# A minibinder against a bacterial cupin

The starting design is a 94-residue minibinder that rests its third strand and first helix against a bacterial cupin type-2 domain-containing protein.

Target sequence: MELTTKANFPRAGMSGDAPMKHYQYDSGEKYTPFNHFEMTTQVMFNPDSGSDKMNFTLSTLCKGAGSNDEVHDFSDQIFYMVKGSMKMFSQGKLIAHLHQGDAILVKAGEPHSVINDSDEPCVYNAITVPPLPKTH

Starting design: MKKIKSLYGVIKKYKESEENPRPYKINVYLNGKKIATGEFRKLENAEEMLYIYVDQYEQQYGIKFEPTDEPFEDDDGEQLLAMKIPDSFLEEEE

Predicted starting complex, target first:
């Protein structure tokens, strides 16, 4: 019978590459994505900055902001409304009017677009699983 | 938190074209590094977004922006609005 000795634990946290990542609110680079208008997005986590399992973004939409039609062949997306409201369409048909606290799951292969047709800005998170391919 | 040496944001209008359909652009710089951009069809939305950024930075860093007519970015854009932290804020950090 082999006896186990005291296990050696690696030293924690001394190199600065912690396994947890903290995104401080509004610290990301903000930009207007392709195929979107009157809004900006910031990356919270993606394969370059925390996880190879998803993209996680925060988007702020002025009134009249939104996107043209998009489809992601291999990724599901969750849109979660942090503030305000927006409408989601698929191929010209209204699918949902999303309000603060609401979420919608867009399955891989489902065309979708969004519009903030209210008089106030709205804010949503988007979670994309698996991550989208990098664009060139 | 890094010490802030400069923080400013600017809205410029560039020539509108099929290749540039969102001519109103925001840029924000922290210590010379671009930390935010945005491209807009409408000036009122660019202004609203810049003020959203400004409010967040004021809360995050405990600072106060003020408008300025100082020119920023030596390029072909027409500067329409700029905001910066004032010199008096920088003096108080001694």
């Amino acid at each position: 019978m082999e006896l186990t000795t005291k296990a050696n634990f690696p030293r924690a946290g001394m190199s600065g590459d912690a396994p947890m990542k903290h995104y401080q609110y509004d610290s990301g680079e903000k930009y207007t994505p392709f195929n979107h208008f009157e809004m900006t997005t910031q990356v919270m986590f993606n394969p370059d900055s925390g996880s190879d399992k998803m993209n996680f973004t925060l988007s702020t939409l002025c009134k009249g902001a939104g996107s043209n039609d998009e489809v992601h062949d291999f990724s599901d997306q969750i849109f979660y409304m942090v503030k305000g409201s927006m409408k989601m369409f698929s191929q010209g048909k209204l699918i949902a009017h999303l309000h603060q606290g609401d979420a919608i799951l867009v399955k891989a292969g489902e065309p979708h677009s969004v519009i903030n047709d209210s008089d106030e800005p709205c804010v949503y998170n988007a979670i994309t699983v698996p991550p989208l391919p990098k664009t060139h | 938190m890094k010490k802030i040496k400069s923080l400013y944001g600017v809205i410029k209008k560039y020539k509108e074209s099929e290749e540039n359909p969102r001519p109103y652009k925001i840029n924000v710089y922290l210590n010379g590094k671009k930390i935010a951009t945005g491209e807009f069809r409408k000036l009122e939305n660019a202004e609203e977004m810049l003020y959203i950024y400004v409010d967040q930075y004021e809360q995050q860093y405990g600072i106060k922006f003020e408008p300025t007519d100082e020119p920023f970015e030596d390029d072909d854009g027409e500067q329409l609005l700029a905001m910066k932290i004032p010199d008096s804020f920088l003096e108080e950090e001694e």

Target residues are always labelled as such, and all others belong to the binder. Strand 3 and the loop after it make backbone hydrogen bonds to target K30, T32 and E38. Helix 1 runs from target K63, across target M39 and T40, to target Y25 and D26.

Every structure and every effect on binding here comes from computer prediction rather than measurement. Each round makes replacements in the working design, the best one found so far.

## Strand 3 and its neighbours

Problem 1. Are I35→G and E39→N predicted to reduce binding to the target?

Solution. Yes, sharply, so neither is kept. In strand 3, I35 only grazes target G28, E29 and K30, while E39 lies against target T32 and makes a backbone hydrogen bond to it. The variant has no reliable placement on the target. Glycine and asparagine both tend to suit strands poorly, so the pair may loosen this one.

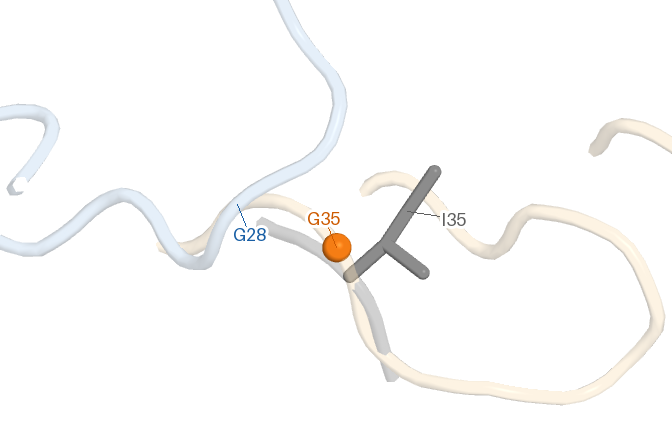
I35→G is shown near target G28, with the old side chain in gray, the new residue in orange and the target in blue. Each close-up shows one of several predicted models, with close polar atoms joined by dashes; a bond that most other predictions lack is treated as absent in the text.

Problem 2. Rate F40→H with Q56→Y: helps, hurts, or neutral?

Solution. It hurts predicted binding badly, and the starting design stays. F40, at the end of strand 3, rests on target E38, and Q56 in the helix meets target Y25 and D26. No dependable pose emerges afterwards. Histidine is more polar than phenylalanine and tyrosine is bulkier than glutamine, so either could spoil the fit.

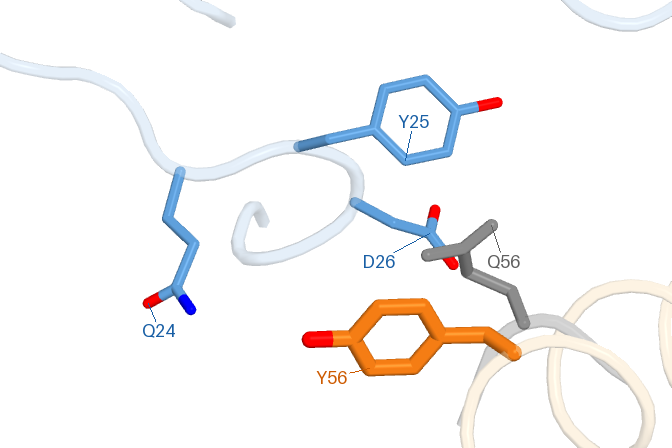
Q56→Y is overlaid on the earlier pose beside target Q24, Y25 and D26.

Problem 3. A quick check on F40→Y with Y57→D: gain, loss, or wash?

Solution. A large predicted loss, and both are dropped. F40 contacts target E38, and Y57 in the helix brushes target D26 and K30, but the variant cannot be placed with confidence. The added hydroxyl may lack room, or aspartate may weaken the helix and repel target D26.

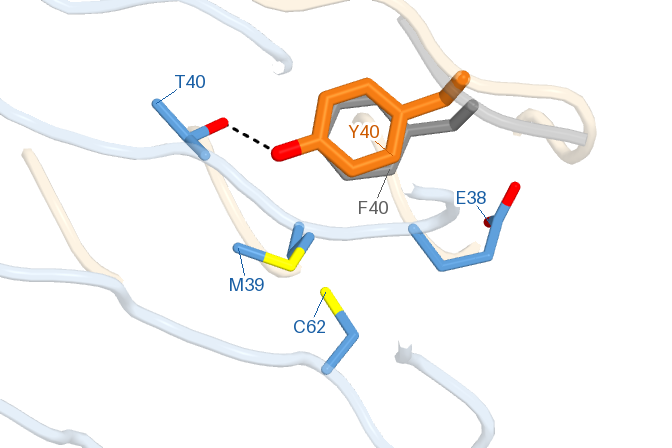
F40→Y appears with target E38, M39, T40 and C62.

Problem 4. Is the variant with F40→R and R41→K expected to bind the target worse?

Solution. Yes, far worse, and it is set aside. Loop residue R41 lies against target F37 and E38 and bonds through the backbone to the latter, which F40 also touches. The variant's pose is uncertain. Lysine preserves the charge at 41, making the exchange of a ring for a charge at 40 the likelier cause, though this round cannot separate them.

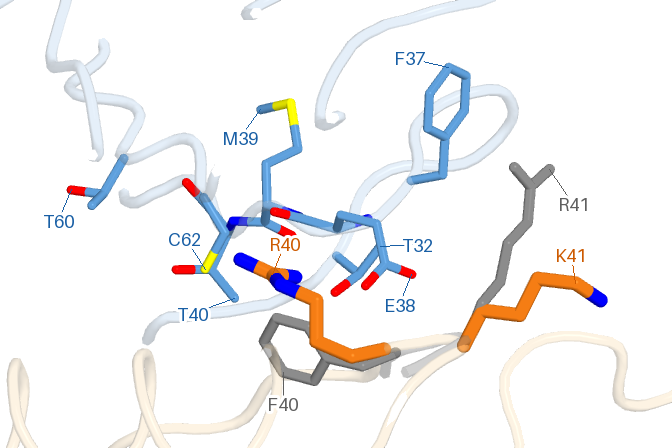
F40→R and R41→K are overlaid on the earlier pose near target T32, F37, E38 and M39.

Problem 5. If E39→N and K42→N were adopted, would they be worth keeping?

Solution. No, predicted binding declines steeply. E39 and K42 make backbone hydrogen bonds to target T32 and E38, respectively, and the variant finds no convincing pose. Such bonds can in principle survive a side-chain change, so asparagine may be altering the backbone shape that positions them.

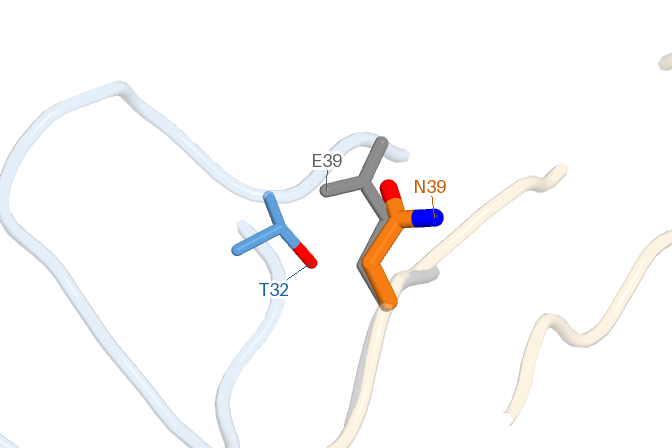
E39→N is shown beside target T32.

## Helix 1 and the flanking contacts

Problem 6. Is the variant with R22→F and N45→H expected to keep, gain or lose binding?

Solution. It is likely to lose a great deal, so the working design is unchanged. Loop residue R22 leans on target F37. N45, early in the helix, touches target C62 and hydrogen-bonds to target E38 and the backbone of target K63. The variant has no trustworthy pose. A histidine ring may be unable to reproduce asparagine's compact bridge, although R22→F could also contribute.

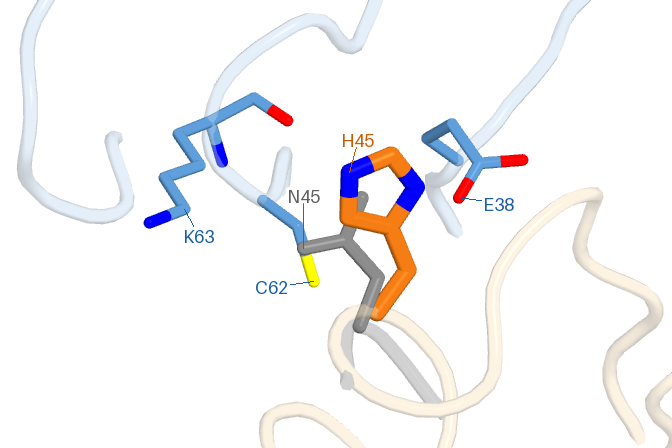
N45→H is overlaid on the earlier pose among target E38, C62 and K63.

Problem 7. Do Y53→W and Q56→I reduce modelled binding?

Solution. No, they increase it, and both enter the working design. Y53 lies against target K30 and hydrogen-bonds to target T40, whereas W53 gives up that bond and packs against both. I56 keeps the contact with target D26 but loses target Y25. Elsewhere, T37 gains contact with target Y31 and loses a hydrogen bond to the backbone of target K30, while E39 stops packing against target T32.

Tryptophan's broad ring may cover the nonpolar parts of lysine and threonine better, but the gain belongs to the pair.

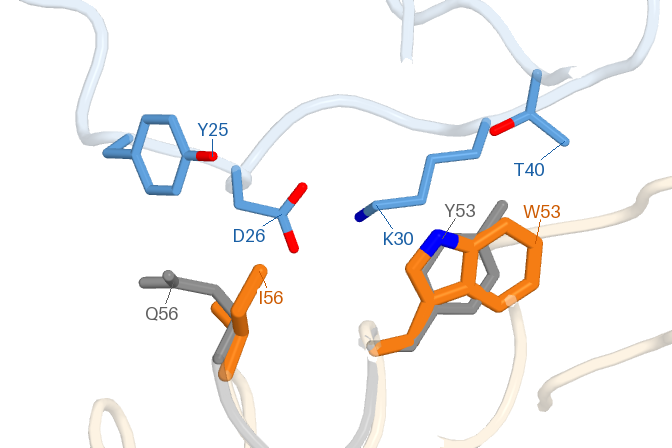
Y53→W and Q56→I appear with target Y25, D26, K30 and T40.

Problem 8. How do R22→A and A36→D rate: helpful, harmful, or neutral?

Solution. Helpful to predicted binding, and both are carried forward. In the working design, R22 touches target T32 and hydrogen-bonds to the backbone of target P33 and H36; alanine makes no lasting contact. In strand 3, A36 merely touches target K30, while D36 adds a salt bridge and a hydrogen bond to that lysine's backbone.

The pose shifts, reversing the previous round's changes at T37 and E39 and bringing I56 against target Y25. K33 loses a salt bridge to target E29, and I35 a backbone bond to target K30. Pairing an acid with the lysine plausibly helps, though its effect is not isolated from that of trimming R22.

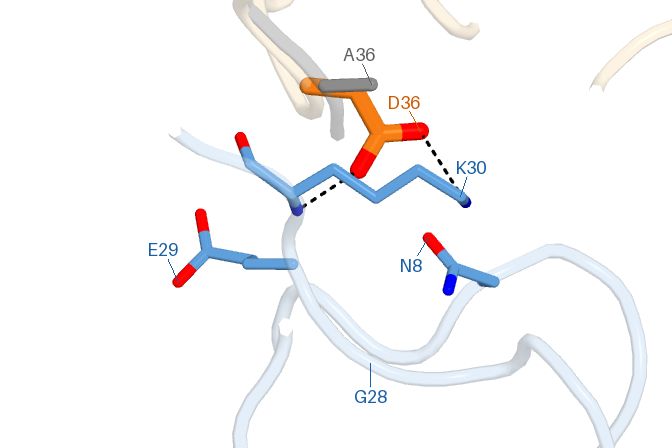
A36→D is shown near target N8, G28, E29 and K30, with the old binder overlaid on the new pose.

## The patches around target E38 and P121

Problem 9. Is F40→Y with K42→P a gain, a loss, or a wash?

Solution. A heavy loss in computed binding, so neither stays. Both original residues engage target E38, F40 by packing and K42 by a backbone hydrogen bond, and the variant has no reliable pose. Proline lacks an amide hydrogen and restricts the loop, either of which could break that bond. F40→Y also features in the loss in round 3, so it remains suspect too.

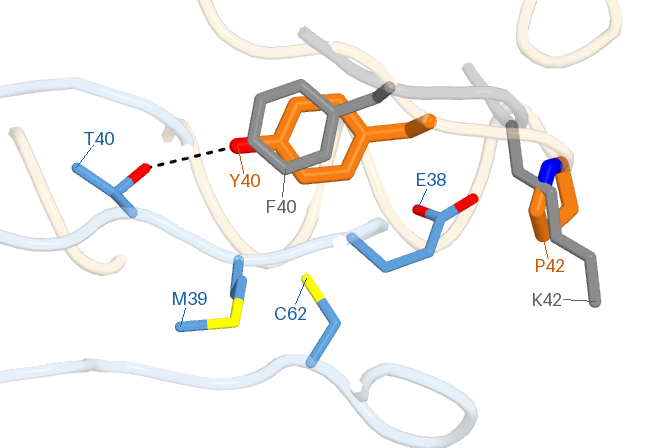
F40→Y and K42→P appear with target E38, M39, T40 and C62.

Problem 10. Is the variant with I4→F and E48→A predicted to bind worse?

Solution. No, about equally, and the working design stands. Loop residue I4 touches target F9, and E48 in the helix touches target P121. The pose shifts, and neither new residue holds a steady contact. These two contacts therefore seem dispensable, unless the shift compensates for them.

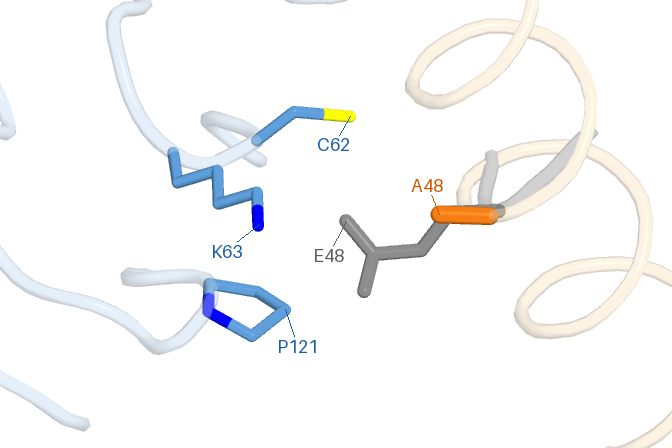
E48→A is shown with target C62, K63 and P121.

Problem 11. Would I52→V and Y57→R be worth keeping for binding?

Solution. No, predicted binding falls a long way. I52 reaches target P121, which the shorter valine does not. Y57, now resting on target F9, becomes an arginine that forms a salt bridge with target D26 and bonds to its backbone, but sits near the positive target K30. The pose shifts, and K42 loses its backbone bond to target E38. Repulsion and lost contacts may together outweigh the new salt bridge.

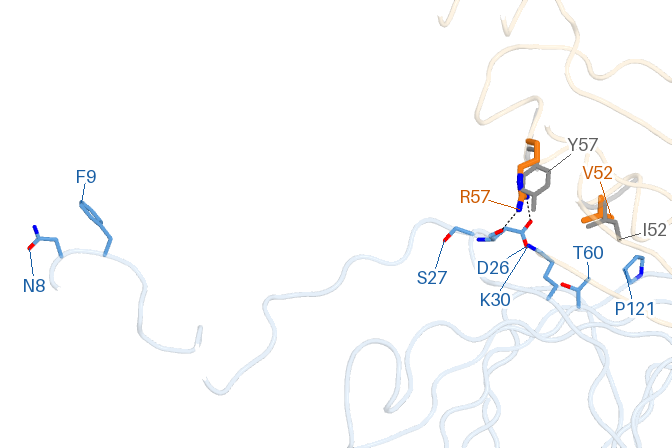
Y57→R and I52→V appear with target residues including F9, D26, K30 and P121.

Problem 12. Should we expect K5→R with F40→N to keep, gain or lose binding?

Solution. The prediction is a severe loss, and the pair is discarded. K5, in a loop, has no stable target contact, while F40 sits on target E38. The variant cannot be positioned confidently. Removal of the aromatic ring is the more direct explanation, though an indirect effect of K5→R is possible.

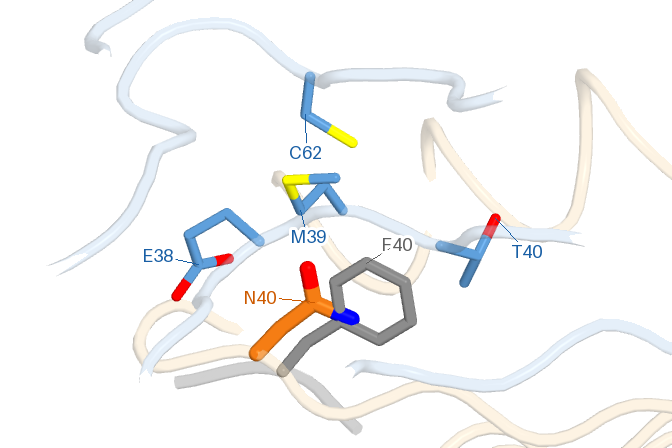
F40→N is shown among target E38, M39, T40 and C62.

## The helix face beside target P121

Problem 13. Do K33→E and E48→R reduce predicted binding?

Solution. Yes, they reduce it, and are not adopted. Position 33 in strand 3 has no persistent target contact before or after. R48 still touches target P121 and adds a salt bridge to target E120, so the contacts do not explain the decline. Two charge reversals might act at longer range or within the binder.

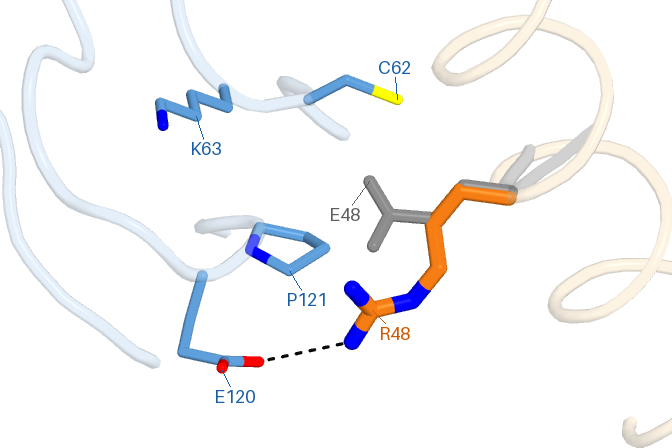
E48→R appears with target C62, K63, E120 and P121.

Problem 14. Rate T37→Q with E48→Y: does it help, hurt, or do neither?

Solution. It hurts modelled binding, and the working design stays. Q37 retains the backbone pairing with target K30 and Y31 and packs against the latter, but loses threonine's additional hydrogen bond to the backbone of target K30. Y48 still meets target P121. As the pose shifts, I52 leaves target P121 and I56 leaves target Y25, suggesting that the larger side chains may displace the helix.

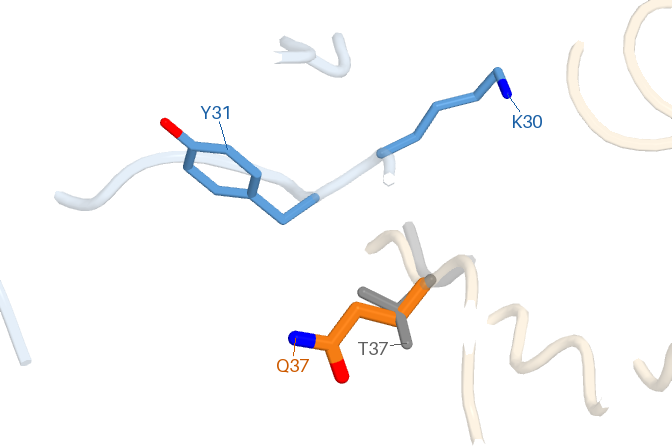
T37→Q is shown beside target K30 and Y31.

Problem 15. A quick check on L7→M with I52→V: gain, loss, or wash?

Solution. A predicted loss, so both are left out. L7 in strand 1 rests on target F9, and I52 on target P121. Both contacts disappear and the pose moves. Each variant carrying I52→V fares worse, which suggests that isoleucine's extra carbon matters, although it is never tested alone.

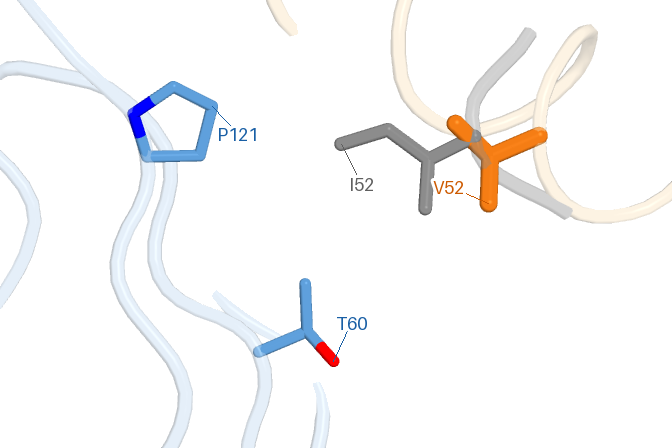
I52→V appears with target T60 and P121.

Problem 16. Is the variant with N45→R and E48→V likely to bind worse?

Solution. Yes, far worse by prediction, and it is rejected. N45 bridges target E38 and the backbone of target K63, and E48 touches target P121; the variant has no credible pose. As with histidine in round 6, arginine may be too large for asparagine's place. Valine, a poor helix former, could add to the damage.

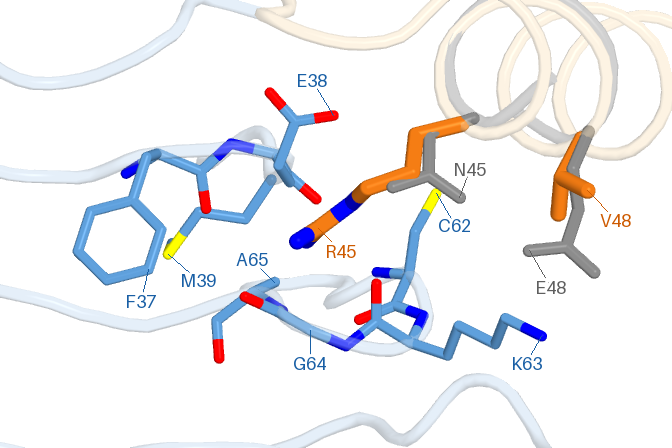
N45→R and E48→V are overlaid on the earlier pose near target residues including E38, C62 and K63.

## The whole interface

The best design is the one from round 8. It carries R22→A, A36→D, Y53→W and Q56→I, and its predicted binding is far better than the start's, with a confidently modelled interface.

Final design: MKKIKSLYGVIKKYKESEENPAPYKINVYLNGKKIDTGEFRKLENAEEMLYIWVDIYEQQYGIKFEPTDEPFEDDDGEQLLAMKIPDSFLEEEE

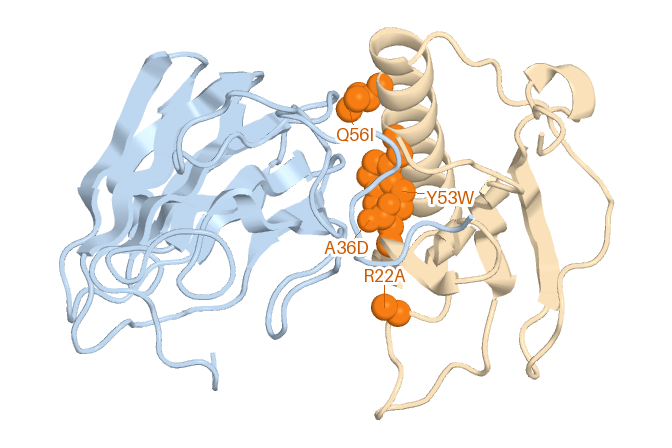
The final complex shows the target in pale blue and the binder in pale orange, with side chains that differ from the start as orange spheres.

The predictions favor a strand and loop whose backbone, at positions 37, 39, 41 and 42, bonds to target K30, Y31, T32 and E38. Around target E38 they favor phenylalanine at 40 and a compact, hydrogen-bonding asparagine at 45. Every variant altering either lacks a reliable pose, though each also carries a second replacement.

Around target K30, the preferred design has an acid at 36, threonine at 37 and a broad aromatic ring at 53, accompanied by a small residue at 22. Nonpolar helix residues extend the surface: M49 on target M39, T60 and C62, I52 on target P121, and I56 on target Y25 and D26. L7, L30, Y57 and Y61 gather around target F9, while the contacts of I4 and E48 appear less important.

The predictions argue against glycine, asparagine or proline at the tested strand and loop positions from 35 to 42, larger residues at 45 or 48, a shorter one at 52, and a charge at 57. They also show that a new salt bridge does not ensure a gain: it accompanies improvement at target K30, but not at target D26 or E120.